The starting design is an 88-residue helical minibinder that lays its first two helices against an RNA-binding protein from Paracoccaceae. The target sequence may represent a single domain of that protein.

Target: MAETPEPQALRLDKWLFHIRAFKTRGLAAARIEGGGVRVNGQPVRKPGRSIRPGDQITLSAKGQLRALRVIGLGVRRGPASEAQALYEDLDEG

Starting design: QREEERERREIIAEAIEEGYYGNRRIYLKALIRDIGSLVSERELRRLYRRAAEELLARLPASKRAGMRRAAESMKPDVIREFRRYKAQ

Computed backbone of the complex, before any changes:
């Protein structure tokens, strides 16, 4: 049993930090406020936007576009393997 | 000590890169909130220079000129925000 139960929803900025998309939660929040993130196609500028497993996240960061499906929310920012289990890349080429 | 400095340089480099593609003012504040209590101004200037060099080194040549200009133009703003933070 994990130390902390996984929540049913998580703030978008925290999730981006958990998946290691950004080095800090503050930088993740800044990217969201700057207009580079969509949730299920909808532009989102509030770092506290709740997301859930099954949501689709479109992230424009560092000049690259990533489409991700939320698989899990995580209880912490863990190592890279744990982070990679929280999302699925939707970019099929 | 070396591991901590590398982490700080990586945070600075990420802030520069995000500021290039986005709204630099928001990233400047996030950067200073993350590392402002951990460094002196002299250390920040040194880390910033090295972070910019490391960022440029990993970019394709076609992107280096633009990124270099962004890093150079952001530096005065980063230092100004740092000084505001320390003056509180």
């Amino acid at each position: 049993m994990a130390e902390t139960p996984e929540p049913q929803a998580l703030r978008l900025d925290k999730w981006l930090f958990h998946i290691r998309a950004f080095k800090t939660r503050g930088l993740a929040a800044a990217r969201i406020e700057g207009g580079g993130v969509r949730v299920n196609g909808q532009p989102v500028r509030k770092p506290g936007r709740s997301i859930r497993p099954g949501d689709q996240i479109t992230l424009s960061a560092k000049g690259q576009l990533r489409a991700l499906r939320v698989i899990g929310l995580g209880v912490r920012r863990g190592p890279a393997s744990e982070a990679q289990a929280l999302y699925e890349d939707l970019d099929e080429g | 000590q070396r591991e901590e400095e590398r982490e700080r340089r990586e945070i600075i480099a990420e802030a520069i890169e995000e500021g290039y593609y986005g709204n630099r003012r928001i990233y400047l504040k996030a950067l200073i909130r993350d590392i402002g209590s951990l460094v002196s101004e002299r250390e920040l200037r040194r880390l910033y220079r090295r972070a910019a060099e490391e960022l440029l080194a990993r970019l394709p040549a076609s992107k280096r000129a633009g990124m270099r200009r962004a890093a150079e133009s952001m530096k005065p703003d980063v230092i100004r925000e740092f000084r505001r933070y320390k003056a509180q």

All structures and outcomes here are computed predictions, with no binding measurements behind them.

On binder helix 1, Glu10, Glu14 and Glu18 form salt bridges with the target's Lys23, Lys62 and Arg31, respectively. Binder Ile11 rests on target Thr24, while binder Glu17 and Tyr21 lie against target Lys62. On helix 2, Ile26 and Tyr27 cover the target helix around Ala30, and Asp34 hydrogen-bonds to target Thr24. Each trial alters the binder and is compared with the best design so far, the incumbent.

Trial 1. Does I11Q together with E18Y disrupt association with the target?

Prediction: Yes, severely. In the incumbent, Ile11 contacts target Thr24, and Glu18 lies against target Phe22 and Ala61 while pairing with Arg31. Glutamine makes the first site polar, and tyrosine removes the charge from the second. The variant has no reliable modelled placement, and either change could be responsible.

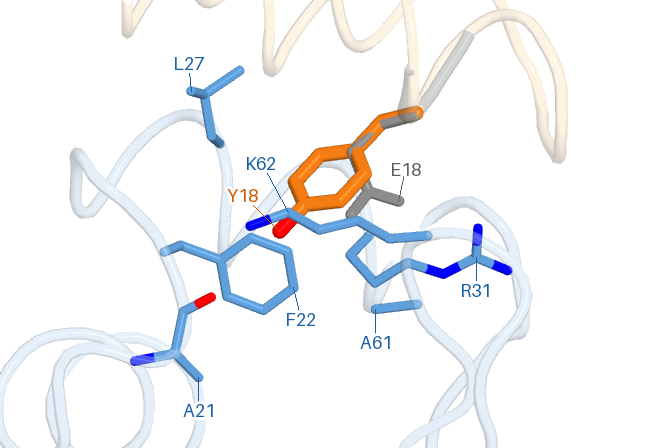
E18Y on the incumbent's pose, with the old side chain gray, the new one orange, and target residues including Phe22, Arg31 and Ala61 blue. These views use one predicted model apiece and draw its polar contacts as dashes; the description keeps to bonds found in a majority of the models.

Trial 2. Could Y27D strengthen binding?

Prediction: No, it likely weakens binding greatly. Binder Tyr27 lies across target Ala30 and Arg31 and hydrogen-bonds to the arginine. Aspartate could in principle pair with Arg31, yet no convincing complex emerges. A short carboxylate probably cannot replace the ring's broad surface.

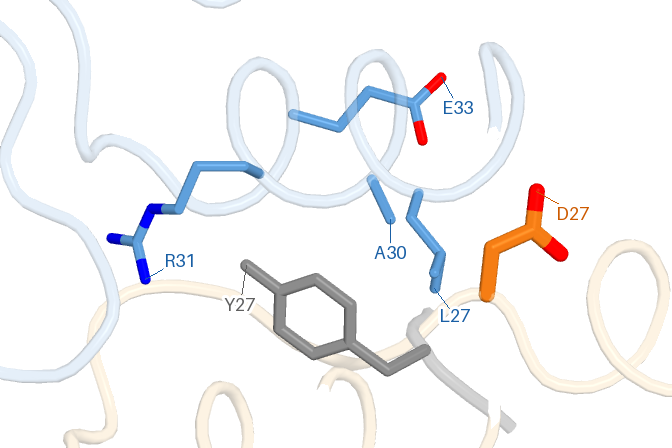
Y27D on the incumbent's pose, beside target Ala30 and Arg31.

Trial 3. Would I11M be a gain or a loss for binding?

Prediction: A large loss. Binder Ile11 sits on target Thr24, whereas with methionine the binder's position becomes uncertain. Both residues are hydrophobic, so isoleucine's compact, branched shape may be what matters.

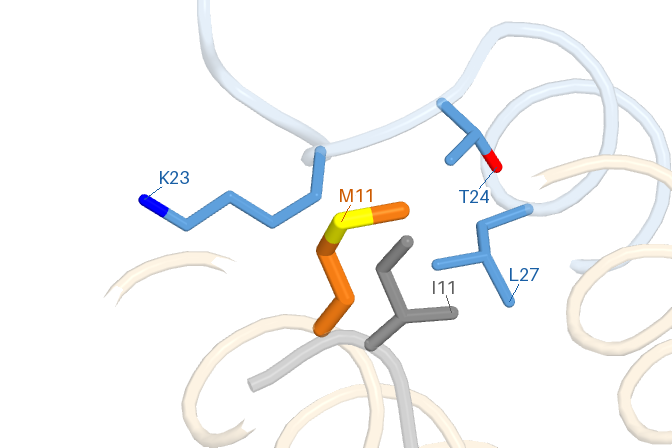
I11M near target Lys23, Thr24 and Leu27.

Trial 4. With D34T, does the binder hold onto the target any differently?

Prediction: Yes, its hold weakens. Binder Asp34 both touches and hydrogen-bonds to target Thr24. Threonine can also hydrogen-bond, but it is uncharged, has less reach and is less suited to a helix. Any of these could contribute, though the modelled complex is too uncertain to say which.

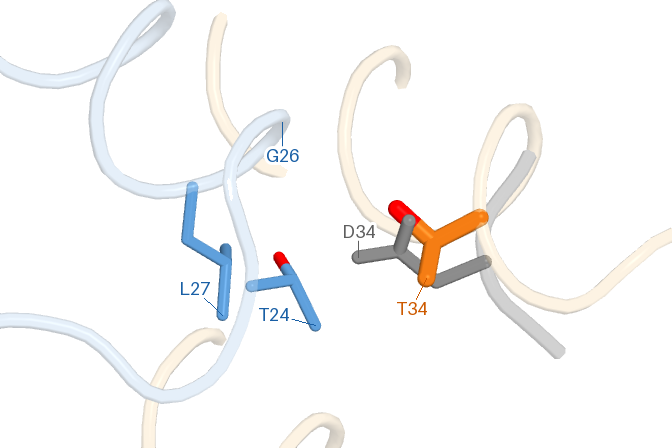
D34T near target Thr24, Gly26 and Leu27.

Trial 5. Does combining I11M with A30T disrupt association?

Prediction: Yes, severely. Besides replacing the isoleucine on target Thr24, this enlarges binder Ala30, a helix 2 residue that only grazes target Gly26, Leu27 and Ala30. No dependable bound arrangement results. I11M alone is already very costly, so A30T fails to rescue it, but its own effect is unknown.

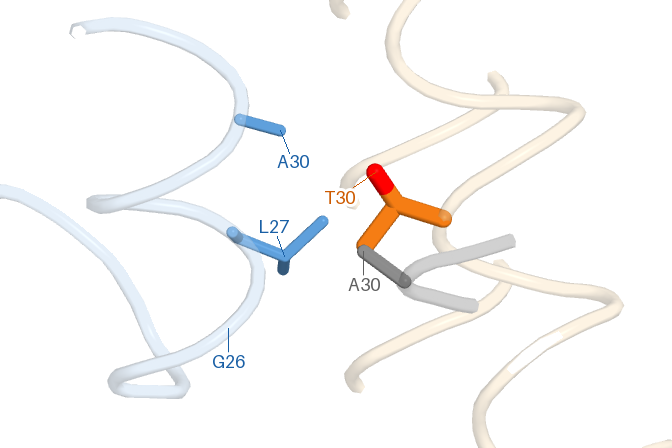
The binder's A30T opposite target Gly26, Leu27 and Ala30.

Trial 6. Could E14K boost affinity?

Prediction: No, it likely reduces affinity sharply. Binder Glu14 nestles among target Phe22, Lys23, Leu27 and Lys62, hydrogen-bonding to the Lys23 backbone and forming a salt bridge with Lys62. Lysine would put a positive charge between two others, which plausibly explains why the variant finds no clear seat.

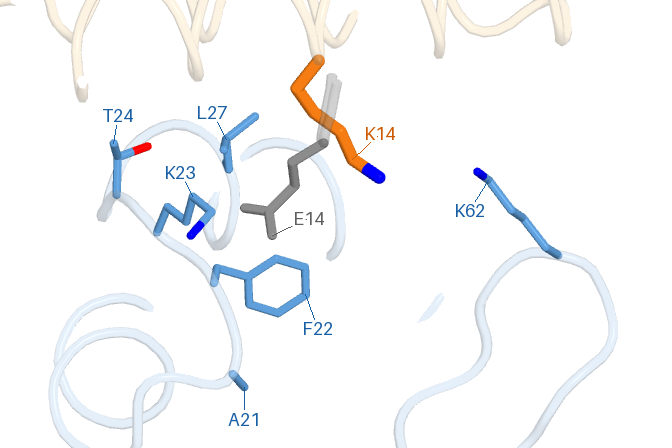
E14K among target Phe22, Lys23, Leu27 and Lys62.

Trial 7. Would E14W plus E18Y be a gain or a loss?

Prediction: A large loss. The binder glutamates that pair with target Lys62 and Arg31 both become bulky, neutral aromatics, and the docking becomes unreliable. Rings can stack against basic side chains, but here they appear to be poor substitutes for the charged pairs. The two effects cannot be separated.

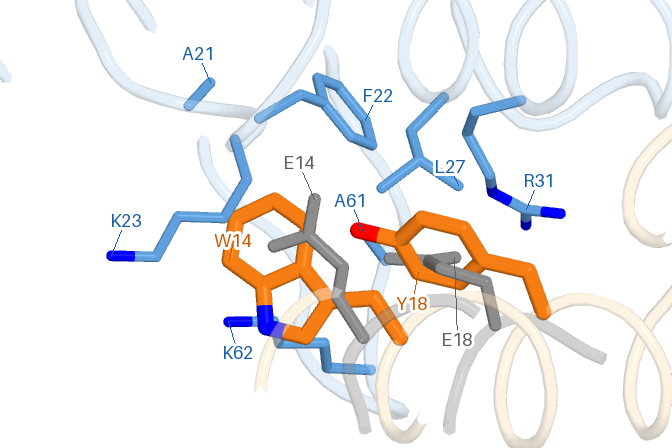
E14W and E18Y near target Phe22, Lys23, Arg31 and Lys62.

Trial 8. If we swap in I26L, does the binder's hold change?

Prediction: Yes, it holds on much better. Binder Ile26 contacts target Ala30 and Glu33, while Leu26 keeps only the Glu33 contact, so the contacts do not explain the gain. Leucine generally suits helices better than isoleucine and may help helix 2 settle. I26L is carried forward in the new incumbent.

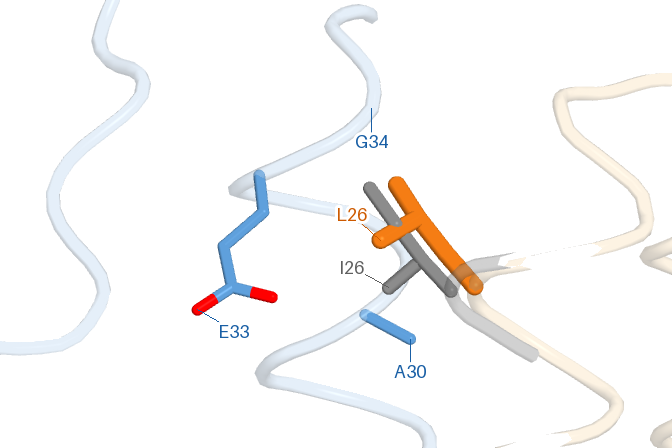
I26L beside target Ala30, Glu33 and Gly34.

Trial 9. Does Y21Q disrupt association?

Prediction: Yes, association weakens. Binder Tyr21 leans on the target loop at Lys62 and Gly63, whereas glutamine merely brushes those residues and Arg31. Binder Glu18 also loses its contact with target Ala61. The ring seems to help seat this part of helix 1.

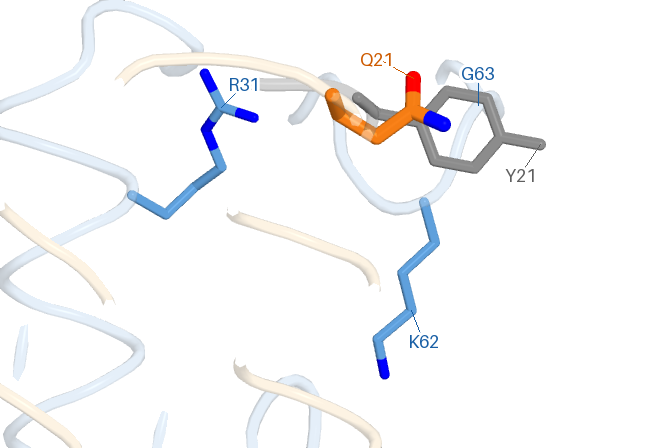
Y21Q near target Arg31, Lys62 and Gly63.

Trial 10. Could I11H improve binding?

Prediction: No, binding likely falls steeply. A polar ring replaces the binder's isoleucine against target Thr24, leaving no trustworthy model of the complex. Together with I11M, this suggests a site particular about shape.

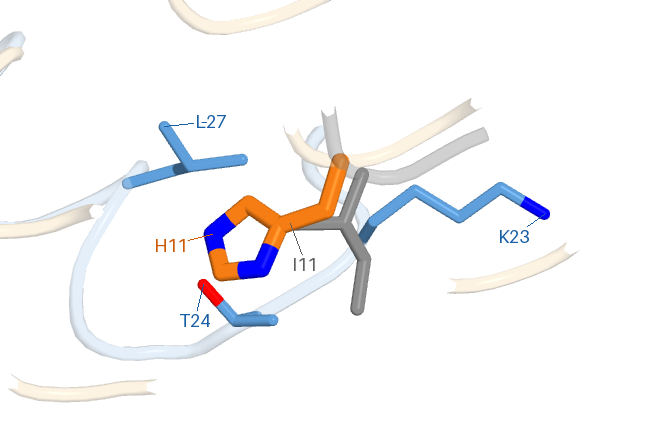
I11H near target Lys23, Thr24 and Leu27.

Trial 11. Would L26K be a gain or a loss?

Prediction: A large loss. Like leucine, the binder's new lysine lies against target Glu33, but it forms no salt bridge despite the opposite charge. It may pay the cost of partly burying a charge without compensation.

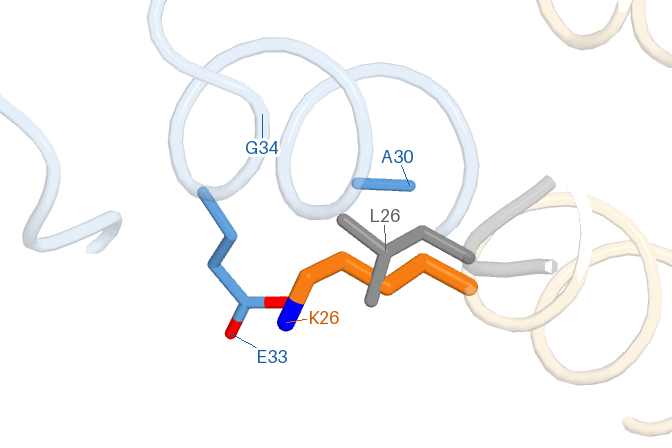
L26K beside target Ala30, Glu33 and Gly34.

Trial 12. With L26E, does the binder grip the target any differently?

Prediction: Yes, its grip loosens. Leucine's packing against target Glu33 gives way to two negative charges close together. Binder Glu18 also loses its salt bridge to target Arg31, although binder Glu10 gains packing against target Lys23. Repulsion probably contributes, but lysine fares worse still, so the sign of the charge cannot be the whole explanation.

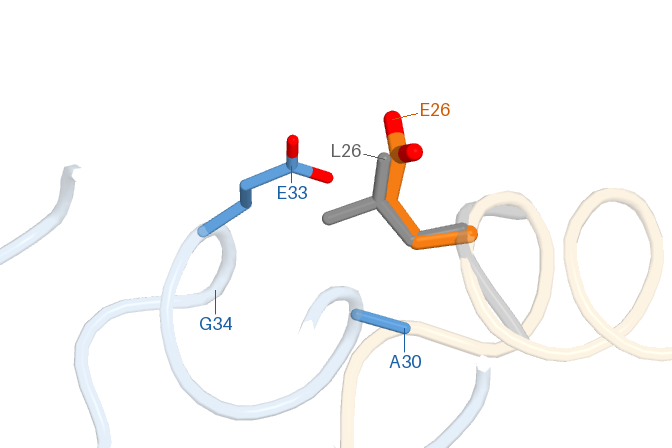
L26E beside target Ala30, Glu33 and Gly34.

Trial 13. Does L26Y disrupt association?

Prediction: Yes, association is weaker. Binder Tyr26 reaches target Ala30 and Gly34 as well as the Glu33 that leucine touches. Wider contact does not account for a loss, and leucine's size and shape may simply fit better.

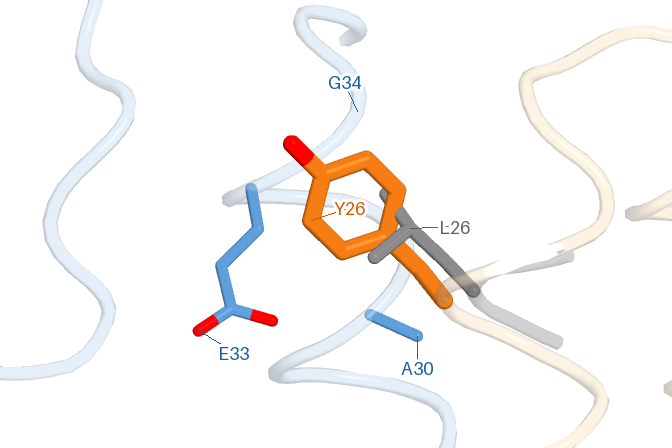
L26Y beside target Ala30, Glu33 and Gly34.

Trial 14. Could E14L with A30N boost binding?

Prediction: No, it likely reduces binding greatly. Leucine cannot reproduce binder Glu14's polar bonds to target Lys62 and the Lys23 backbone. Asparagine may crowd the spot where the incumbent's Ala30 now rests against target Gly26 and Leu27. The variant cannot be placed with confidence, and neither change is tested alone.

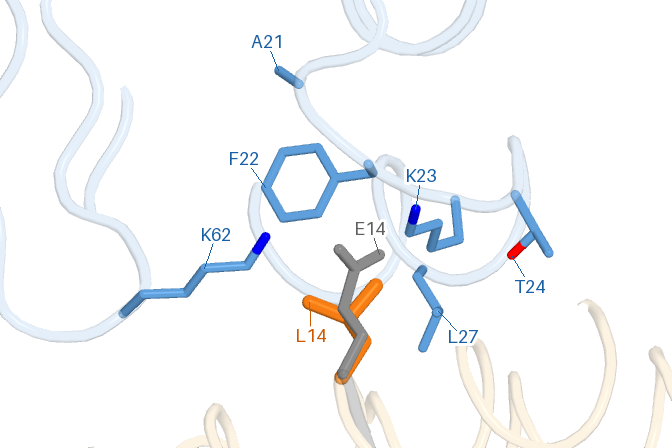
E14L on the incumbent's pose, among target Phe22, Lys23, Leu27 and Lys62.

Trial 15. Would Q1S with Y48F be a gain or a loss?

Prediction: A gain. Binder position 1 is at the chain's start and position 48 is in helix 3. Neither makes lasting contact with the target before or after, so contacts offer no explanation. An effect on the binder's own fold is possible, with the credit unassigned. Both changes join I26L in the incumbent.

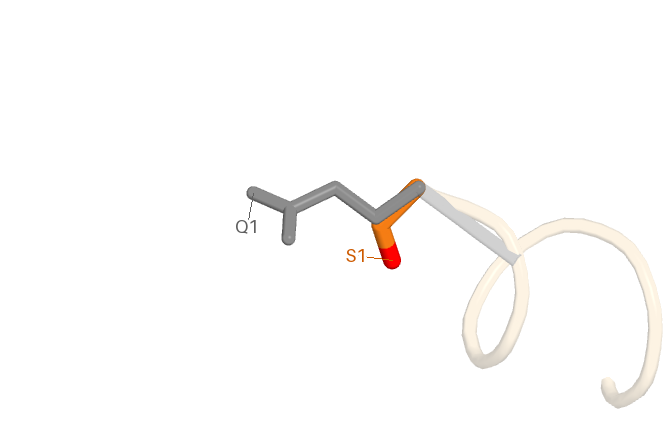
Q1S, with no target residue near enough to be drawn.

Trial 16. If we swap in Y27D and K29A, does the binder hold on any differently?

Prediction: Yes, its hold is far weaker. The binder again loses the ring covering target Ala30 and Arg31, and its placement is again uncertain. Binder Lys29, on helix 2, has no persistent target contact. Y27D is very damaging alone, so it probably suffices to explain this result.

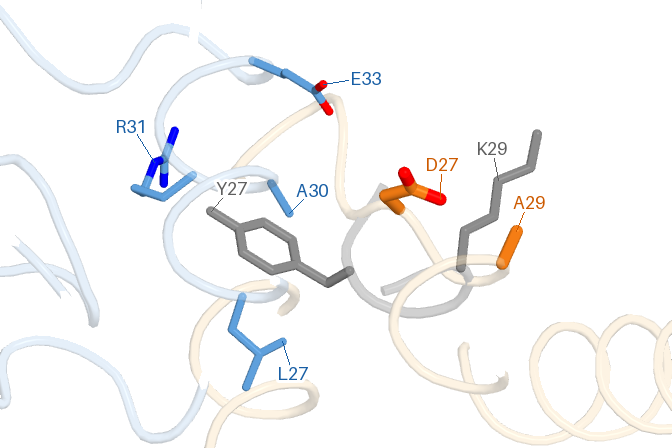
Y27D and K29A on the incumbent's pose, with target Leu27, Ala30, Arg31 and Glu33.

Trial 17. Does Y27F disrupt association?

Prediction: No, association is strongly promoted. Binder Phe27 keeps the packing against target Ala30 and Arg31 while giving up the hydrogen bond. Asn23, in a binder loop, also gains contact with target Gly34. Set beside Y27D, this suggests that the ring is the useful part, and that removing the hydroxyl lets it settle more comfortably. Y27F is kept.

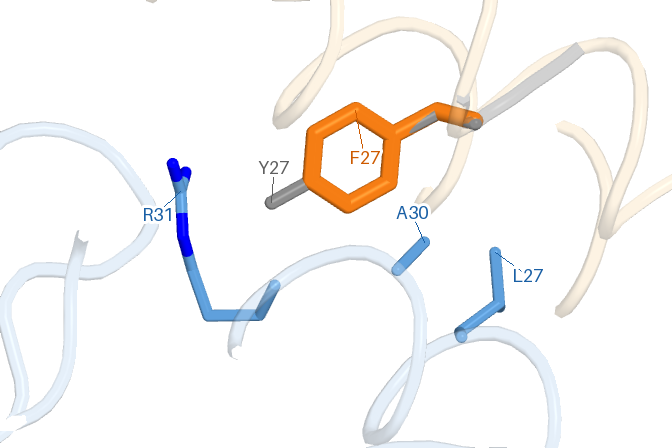
Y27F beside target Leu27, Ala30 and Arg31.

The best design overall carries Q1S, I26L, Y27F and Y48F. Its interface is modelled with confidence, and it is predicted to bind far better than the starting design.

Final design: SREEERERREIIAEAIEEGYYGNRRLFLKALIRDIGSLVSERELRRLFRRAAEELLARLPASKRAGMRRAAESMKPDVIREFRRYKAQ

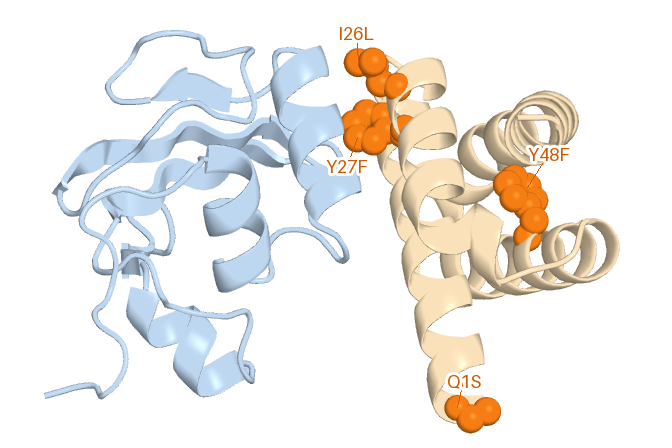
The final complex, with the target pale blue, the binder pale orange, and the side chains changed by Q1S, I26L, Y27F and Y48F as orange spheres.

Against this target, the predictions favor an acidic face on binder helix 1, with Glu10, Glu14 and Glu18 meeting target Lys23, Lys62 and Arg31. The evidence is strongest for Glu14, which also bonds to the target backbone. They favor branched Ile11 and hydrogen-bonding Asp34 around target Thr24, and the ring of binder Tyr21 against the target's Lys62–Gly63 loop. On helix 2, they prefer nonpolar Leu26 and Phe27 against the target helix. Binder Ala30 stays small, though it is never varied alone, and Ser1 and Phe48 are supported only as a pair.

The predictions argue against reversing the charge at binder position 14, replacing the central glutamates with neutral residues, trading the rings at 21 or 27 for smaller polar side chains, and putting a charged residue or tyrosine at 26.